Client: Which surface of the target does this binder cover?

Consultant: The target is a seed-plant cysteine dioxygenase, and the binder, a 65-residue minibinder, covers a largely hydrophobic sheet face and the strands along its edge. All structures and binding effects here are a model's predictions, not measurements.

Client: Here is the target: MQMCIFCFPTSSVIPLHDHPGMTVFSKVLYGSLHVKAYDWVEPAVLSKTKDERLAKFAVDKVLTAPCVTSVLYPNAGGNLHCFTALTPCAVLDILTPTYNEQAGRKCTYYHDYPDSKLSASGVEVKDGGTEEYAWLSEIETPEDLYMRPGQYTGPAIRE

And the starting binder, our initial parent sequence: MDSIKSVSISVSVKEDGDTVTLSLDIRLEDEDGDVLYIDPTVEIDFDDDDDDDDPAYFIIVINEN

Predicted complex (target, then binder):
């Protein structure tokens, strides 16, 4: 388990990325954050012509502190998400388990391509909404994405 | 602590100029009913960069054992 606080200046973006086999508790602590998220369609649906995998839309909303704690799961809750800071903001994440490339939990980045034809055909969801879909294509880690490590300077954590 | 069942997070915010102080109360409960309390305090300076043109993302790791 890892706990971390992400600190974002206004307009900064963490591109769409996954949390393979992970459950993540998240809370916006300060400011406002836009979240767009998907979950993988299971079992996997692969494009026949492109190196893409089908995902289902989960979330597109603005979170402003104070707000509730959200949870994503391996296949629900918006396991793939993109964060955009609308103000200077801070987000607490509790990652269970943490990323570990040797354990097969690598943070992978994606570009989304909405499928207007499949989304227009619609599959009804429980609350009468329509399913929306996108194809996700793996991209290289963006070169302009750089997270500077901060140091925890607060009091010792009591266990 | 294995298999986290629930998380409760409270935050208090104090602003002093460009410095933001976050005081957190975190309660973790696992599937066995064991509870962990964590109450970190962090200071964030959103304007401590000397580079006015580049936004700085940063991460503060709050590790526990």
């Amino acid at each position: 388990m890892q706990m971390c606080i992400f600190c974002f200046p206004t307009s900064s973006v963490i591109p769409l990325h996954d949390h393979p086999g992970m459950t993540v508790f998240s809370k916006v602590l300060y400011g406002s954050l836009h979240v767009k998220a998907y979950d993988w369609v299971e079992p996997a649906v692969l494009s026949k012509t492109k190196d893409e995998r089908l995902a289902k839309f989960a979330v597109d909303k603005v979170l402003t502190a104070p707000c509730v704690t959200s949870v994503l799961y391996p296949n629900a809750g918006g396991n793939l998400h993109c964060f955009t800071a609308l103000t200077p903001c801070a987000v607490l994440d509790i990652l269970t388990p943490t990323y570990n490339e040797q354990a097969g939990r690598k943070c992978t980045y994606y570009h989304d391509y909405p499928d207007s034809k499949l989304s227009a055909s619609g599959v009804e969801v429980k609350d009468g909404g329509t399913e929306e879909y996108a194809w996700l294509s793996e991209i290289e880690t963006p070169e302009d994405l750089y997270m500077r490590p901060g140091q925890y300077t607060g009091p010792a954590i009591r266990e | 602590m294995d298999s986290i069942k629930s998380v409760s997070i409270s935050v208090s915010v104090k602003e002093d100029g460009d410095t933001v102080t976050l005081s957190l109360d975190i309660r973790l409960e696992d599937e066995d009913g064991d509870v962990l309390y964590i109450d970190p305090t962090v200071e964030i300076d959103f304007d401590d960069d000397d580079d006015d043109d580049d936004p700085a993302y940063f991460i503060i790791v709050i590790n526990e054992n």

What does E15W+E64D do?

Consultant: Binder E15 lies against target Y30 and hydrogen-bonds to it, while E64, in the binder's fifth strand, grazes target M1 and Q2. The variant ranks lower. W15 still touches Y30 but loses the hydrogen bond, and binder F46 leaves target P88 and C89. These losses may outweigh D64's new backbone bond to target M1.

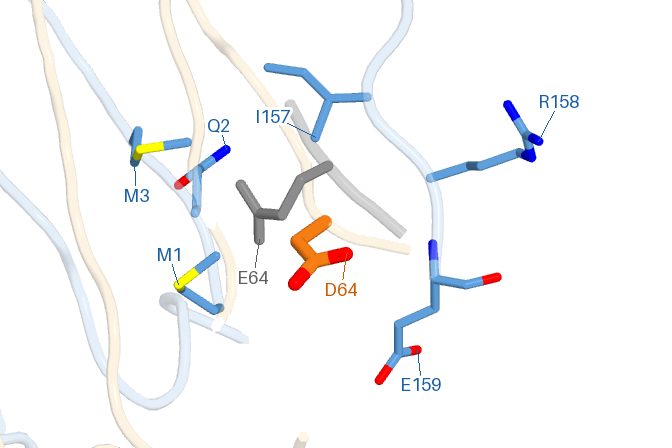
E64D near target M1, Q2 and M3, with the old side chain gray, the new one orange and target residues blue. These views use one predicted model apiece and draw its polar contacts as dashes; some don't hold up in repeat predictions, and the text doesn't count them.

Client: What about A56I+N63Q?

Consultant: Both sit in the fifth strand, where A56 only brushes target C7, P9 and R148, and N63 target Q2, M3 and I157. Predicted affinity is higher, and this becomes the parent sequence. I56 nestles against target F8, S12 and M147 and bonds to the R148 backbone, while Q63 hydrogen-bonds to target Q2. Much of the strand appears to slide by one residue, with I56 taking over Y57's role. Better hydrophobic filling may explain the gain, though neither edit is isolated.

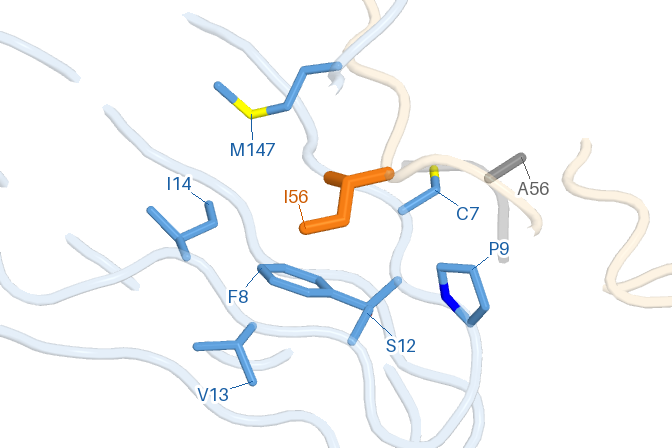
A56I by target F8, S12 and M147, with the old binder laid onto the new pose.

Client: And V7A+I62Y?

Consultant: V7, in the binder's first strand, touches target F25 and I94. I62 touches target M1, M3 and I157 and pairs with the M3 backbone. The edits are predicted to be helpful, and both join the parent sequence. A7 keeps only F25, and Y62 keeps M1 and M3. Binder I9 gains target T69 and I94, and binder I26 regains target L92, so perhaps the sheets settle together better. Either edit could be responsible.

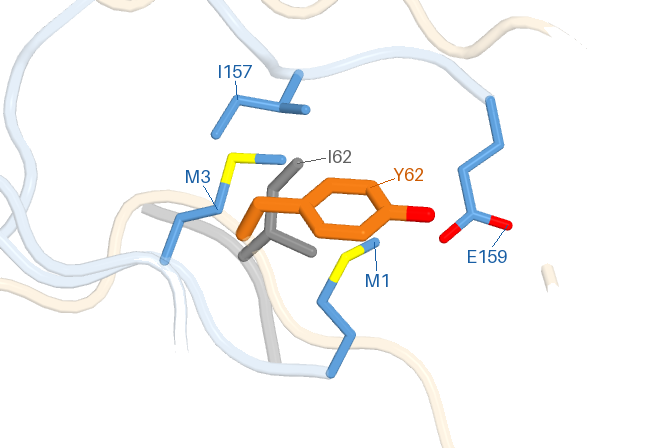
I62Y beside target M1, M3 and I157.

Client: How does Y57E+F58M fare?

Consultant: Y57 pairs with the backbone of target C7 and leans on R148. F58 covers target C4, F6 and M147 through P149, with backbone bonds to R148 and G150. The variant ranks about the same, so the parent sequence stays. E57 adds a salt bridge to R148, and M58 covers less, but the backbone bonds survive and may matter more.

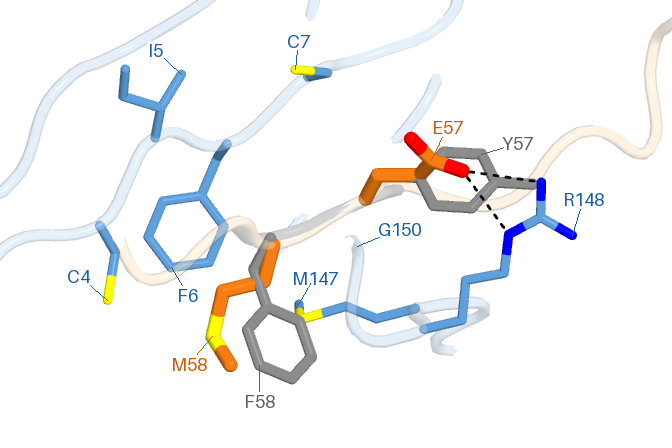
Y57E+F58M among target C4, F6, C7 and R148.

Client: What happens with Y62F+Q63M?

Consultant: Y62 rests on target M1 and M3, and Q63 hydrogen-bonds to target Q2. Predicted affinity is essentially unchanged. F62 keeps the ring's contacts, while M63 gives up the bond to Q2. Neither the hydroxyl nor that bond seems essential.

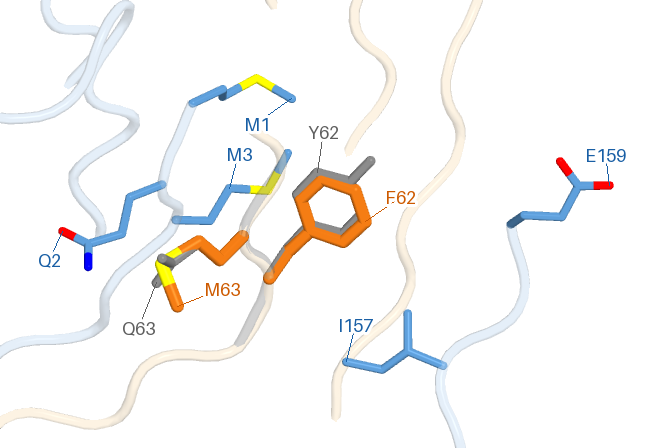
Y62F+Q63M near target M1, Q2 and M3.

Client: And P55N+I60V?

Consultant: P55, in the loop before the fifth strand, touches target Y146 and R148, and I60 touches target Q2. The pair is predicted to be harmless, without a gain. N55 retains Y146 and V60 retains Q2, suggesting that neither site needs its exact original shape.

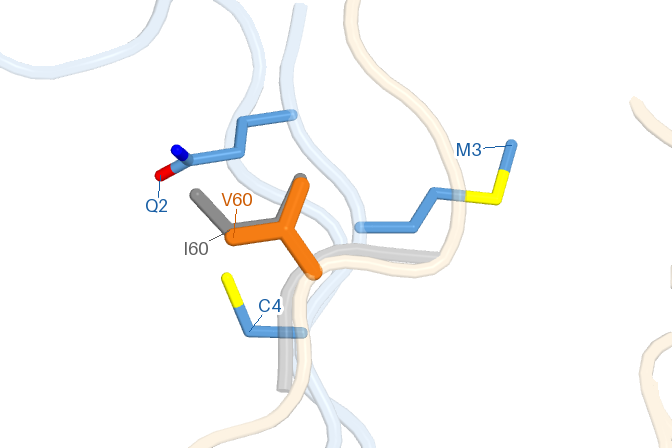
I60V beside target Q2, M3 and C4.

Client: What about P55K+F58P?

Consultant: These replace the proline against target Y146 and R148 and the ring over target C4 and F6. The ranking hardly moves. K55 touches target M147. P58, lacking an amide hydrogen, loses the R148 backbone bond but keeps F6 and the G150 bond. Binder I56 also loses its R148 bond, yet reaches target V13 and I14, which may compensate.

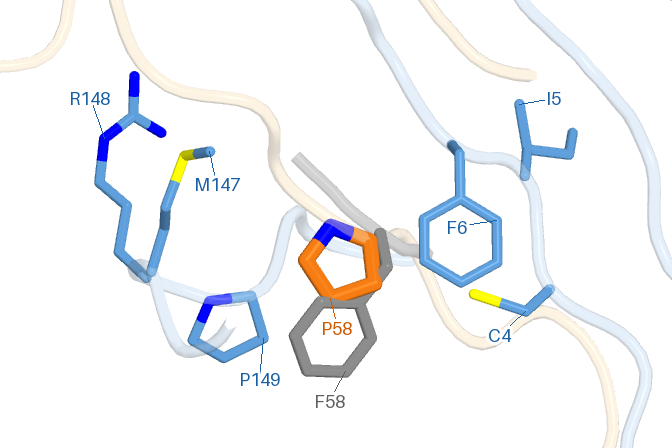
F58P near target F6, M147 and R148.

Client: What does I26W+E64S do?

Consultant: I26, in the binder's second strand, meets target M3 and L92, and E64 now pairs with the target M1 backbone. Predicted affinity is far lower. S64 preserves that pairing. W26 trades L92 for I94, and binder L28 loses both M3 and I94, so the bulky indole probably crowds its neighbor off the target.

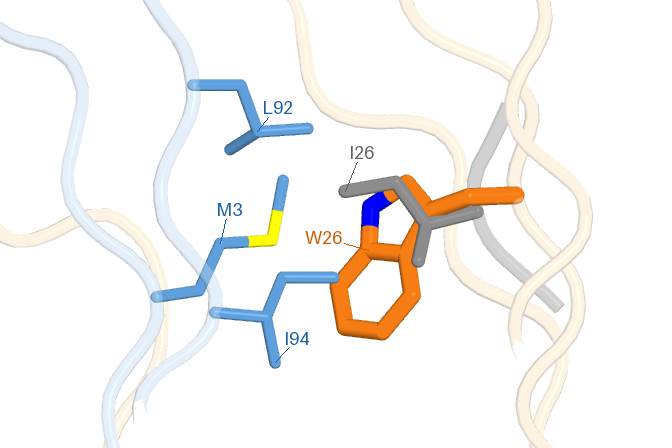
I26W among target M3, L92 and I94.

Client: And I9F+V61T?

Consultant: Binder I9 sits among target K27, T69, L92 and I94. V61 pairs with the target M3 backbone and touches M3, I5 and Y152. This variant ranks much lower. F9 keeps the same partners, but T61 loses its own and only skims target I157, while binder I26 and L28 both leave M3. A polar hydroxyl in a greasy site could be the cause, as could the larger ring pushing the sheets apart.

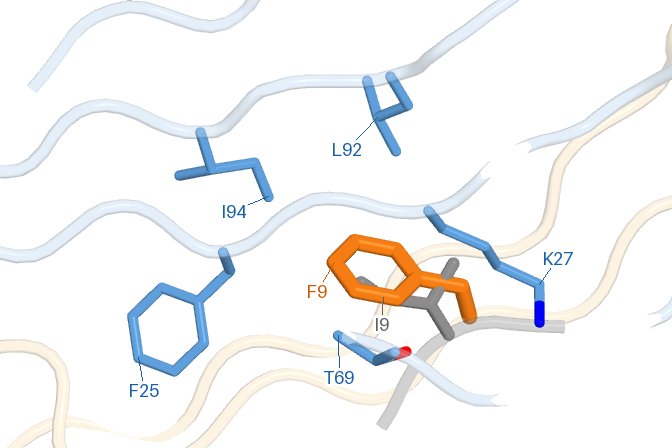
I9F among target K27, T69, L92 and I94.

Client: How about F46Y+E64Q?

Consultant: Binder loop residue F46 lies against target Y30, P88 and C89, and E64 makes its backbone bond to target M1. The predicted effect is neutral. Y46 hydrogen-bonds to the C89 backbone, and Q64 keeps the pairing. The new bond may merely repay the cost of taking a hydroxyl out of water.

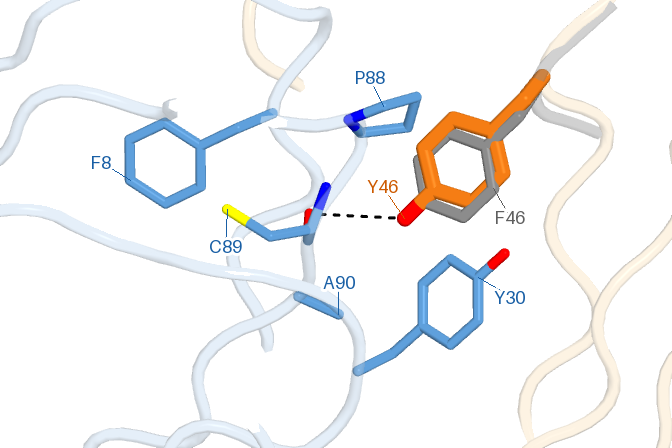
F46Y beside target Y30, P88 and C89.

Client: What comes of M1F+L22F?

Consultant: The binder's M1 hardly reaches the target's M1, and L22, in the second strand, rests on target L29. The edits are predicted to be very harmful. F1 finds no lasting partner. F22 spreads onto target Y30 and A90, while binder V13 loses Y30. Crowding around Y30 is plausible, though F1 may contribute.

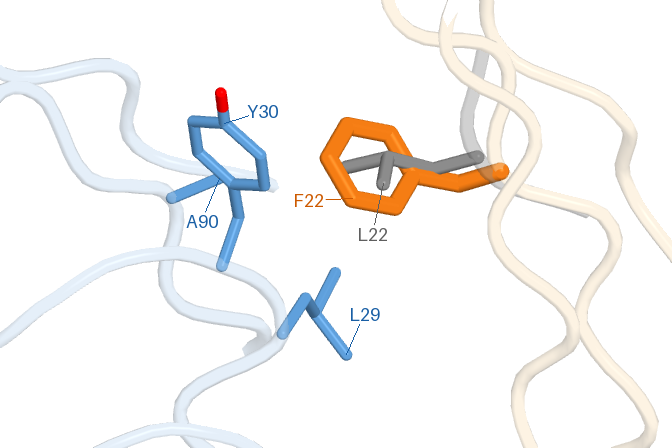
L22F near target L29, Y30 and A90.

Client: And Y57I+E64I?

Consultant: Y57 pairs with target C7 and touches R148, while E64 pairs with target M1. Predicted affinity is lower. I64 keeps its bond, but I57 moves to target F6, F8, S12 and I14, and binder F58 now pairs with C7. The strand seems to slip back toward its starting alignment. Binder I9 also loses target T69 and I94, which may add to the cost.

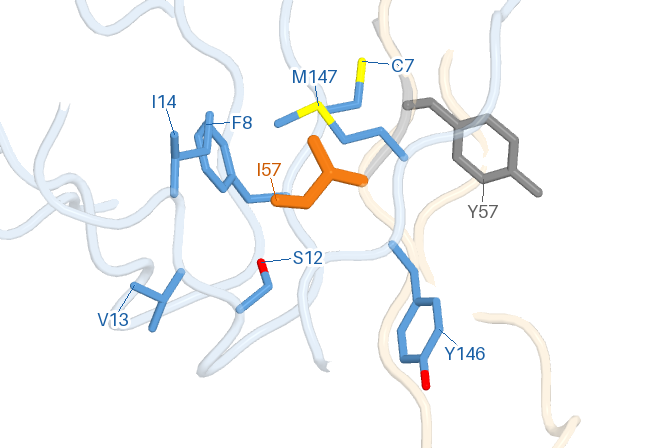
Y57I near target F8, S12 and I14.

Client: What about L24A+E64P?

Consultant: L24, in the second strand, touches target L29, and E64 holds the strand's end to target M1. The variant ranks level with the parent sequence. A24 has no stable contact and P64 loses the backbone bond, so both interactions look dispensable, although a new hydrogen bond from binder Y62 to target E159 may offset them.

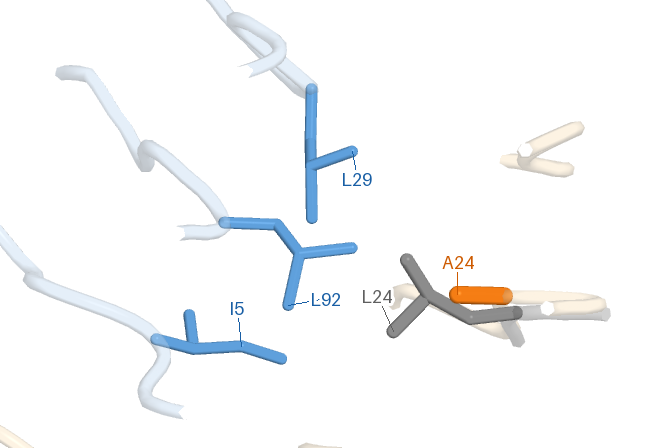
L24A near target I5, L29 and L92.

Client: And P55V+F58M?

Consultant: P55 touches target Y146 and R148, and F58 spans target C4, F6 and M147 through P149. Predicted affinity holds steady. V55 keeps both partners, and M58 keeps C4, F6, M147 and the backbone bonds. A flexible hydrophobic chain seems an adequate substitute for the ring.

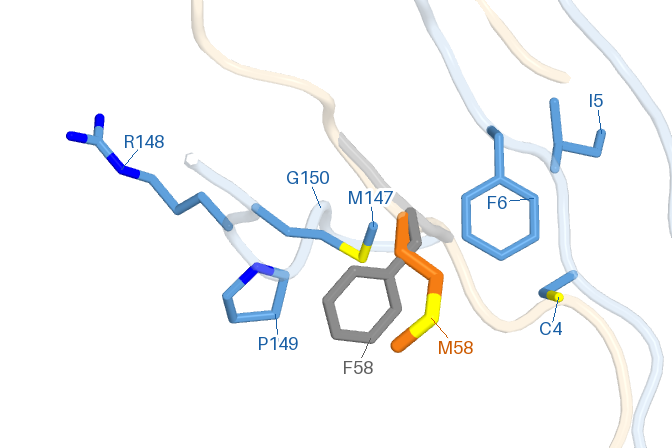
F58M among target C4, F6 and M147.

Client: How does I4V+Y62F compare?

Consultant: Binder loop residue I4 touches target M1, F25 and T96, and Y62 covers target M1 and M3. The edits are predicted to be harmless, but no better. V4 gives up M1, while F62 still covers it and also reaches target E159. These conservative swaps apparently preserve enough hydrophobic contact.

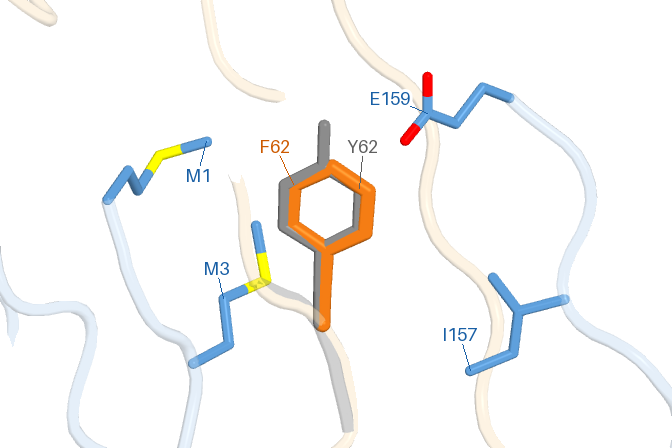
Y62F near target M1, M3 and E159.

Client: What about V20Q+I26W?

Consultant: In the second strand, V20 touches target Y30, and I26 touches target M3 and L92. The variant ranks far lower. Q20 hydrogen-bonds to Y30, but binder E15 loses its close contact with that ring, and W26 holds only M3. Both variants with W26 lose L92 and drop sharply, which implicates tryptophan without isolating it.

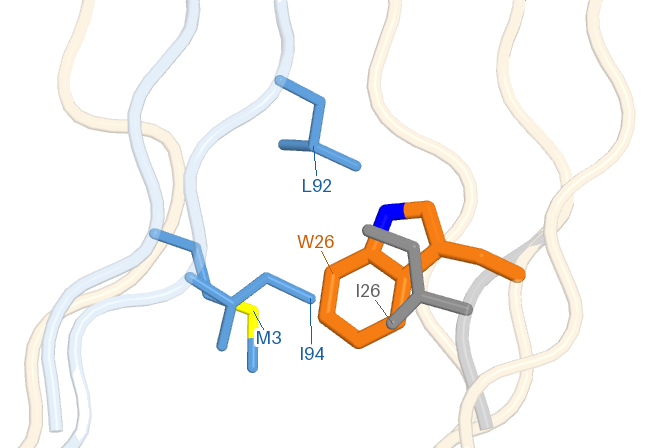
I26W beside target M3, L92 and I94.

Client: And A7H+D54S?

Consultant: Binder A7 touches target F25, and loop residue D54 touches target P9. Predicted affinity is about the same. H7 keeps F25 and reaches target T69, while S54 stays on P9. Position 7 evidently has room for a ring, so smallness there may not explain the earlier gain.

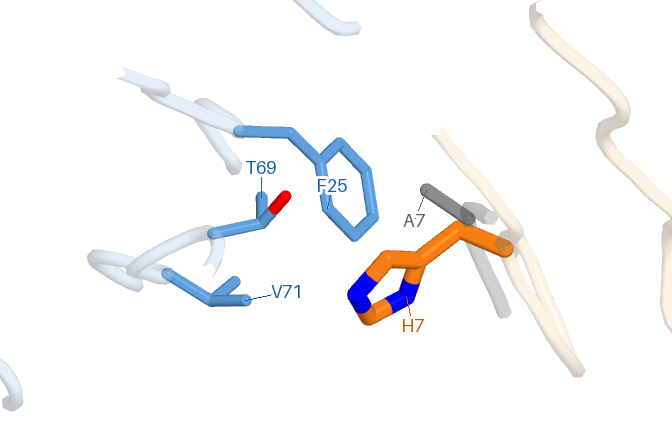
A7H near target F25, T69 and V71.

Client: What does I56M+V61I do?

Consultant: I56 sits against target F8, S12 and M147, and V61 against target M3, I5 and Y152. The ranking is practically unchanged. M56 extends to target V13 and I14 but loses a backbone bond to Y146, and I61 keeps all of valine's partners. Both sites seem to accept another nonpolar side chain.

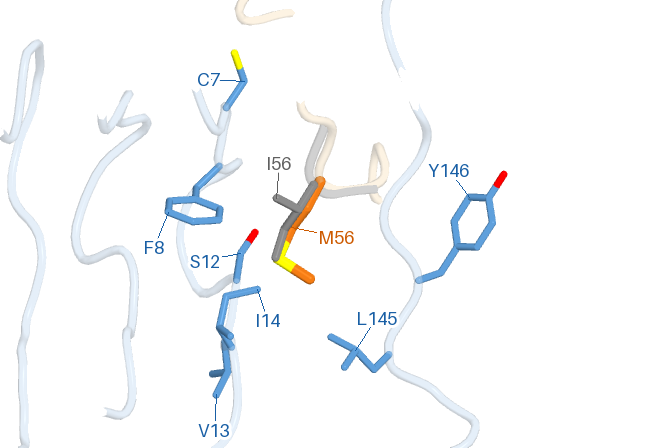
I56M among target F8, S12, V13 and I14.

Client: And L28I+Y62F?

Consultant: L28, in the second strand, touches target M1, M3 and I94, and Y62 shares M1 and M3. The predicted effect is negligible. I28 and F62 keep the same partners, probably because size and hydrophobicity change so little.

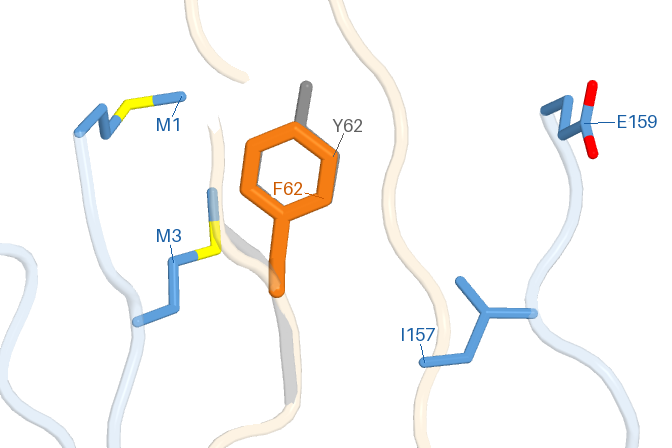
Y62F beside target M1 and M3.

Client: Which design is best overall?

Consultant: The parent sequence carrying V7A+A56I+I62Y+N63Q ranks far higher than the start, with a confidently predicted interface: MDSIKSASISVSVKEDGDTVTLSLDIRLEDEDGDVLYIDPTVEIDFDDDDDDDDPIYFIIVYQEN

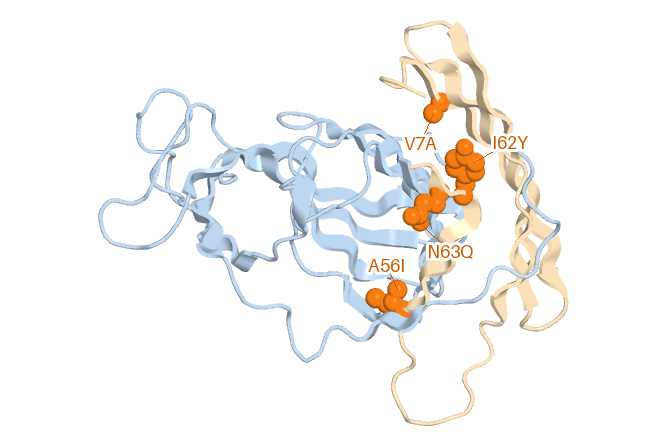
The final complex, with the target pale blue, the binder pale orange and side chains that differ from the start as orange spheres.

Client: What does this target want from a binder?

Consultant: The predictions favor a strand, binder positions 56 to 64, that pairs with the target's backbone at M3, I5 and C7 on one side and R148 and G150 on the other. They favor isoleucine or methionine at 56, facing target F8 and M147, valine or isoleucine at 61, facing target M3, I5 and Y152, and tyrosine or phenylalanine at 62. Position 58 is more forgiving than its broad contact suggests.

Across the sheet, they favor medium aliphatic side chains at binder 9, 22, 26 and 28, covering target M3, L29, L92 and I94. Around target Y30, they support keeping binder E15 and an aromatic ring at 46. Binder positions 7, 24, 54, 55 and 63 tolerate substitution.

The clearest thing to avoid is tryptophan at 26. Large rings at 9, 15 or 22, threonine at 61 and isoleucine at 57 are also suspect, though each appears only alongside another edit. Added salt bridges and hydrogen bonds bring no reliable predicted gain, so a snug hydrophobic fit and the strand's alignment look like the priorities.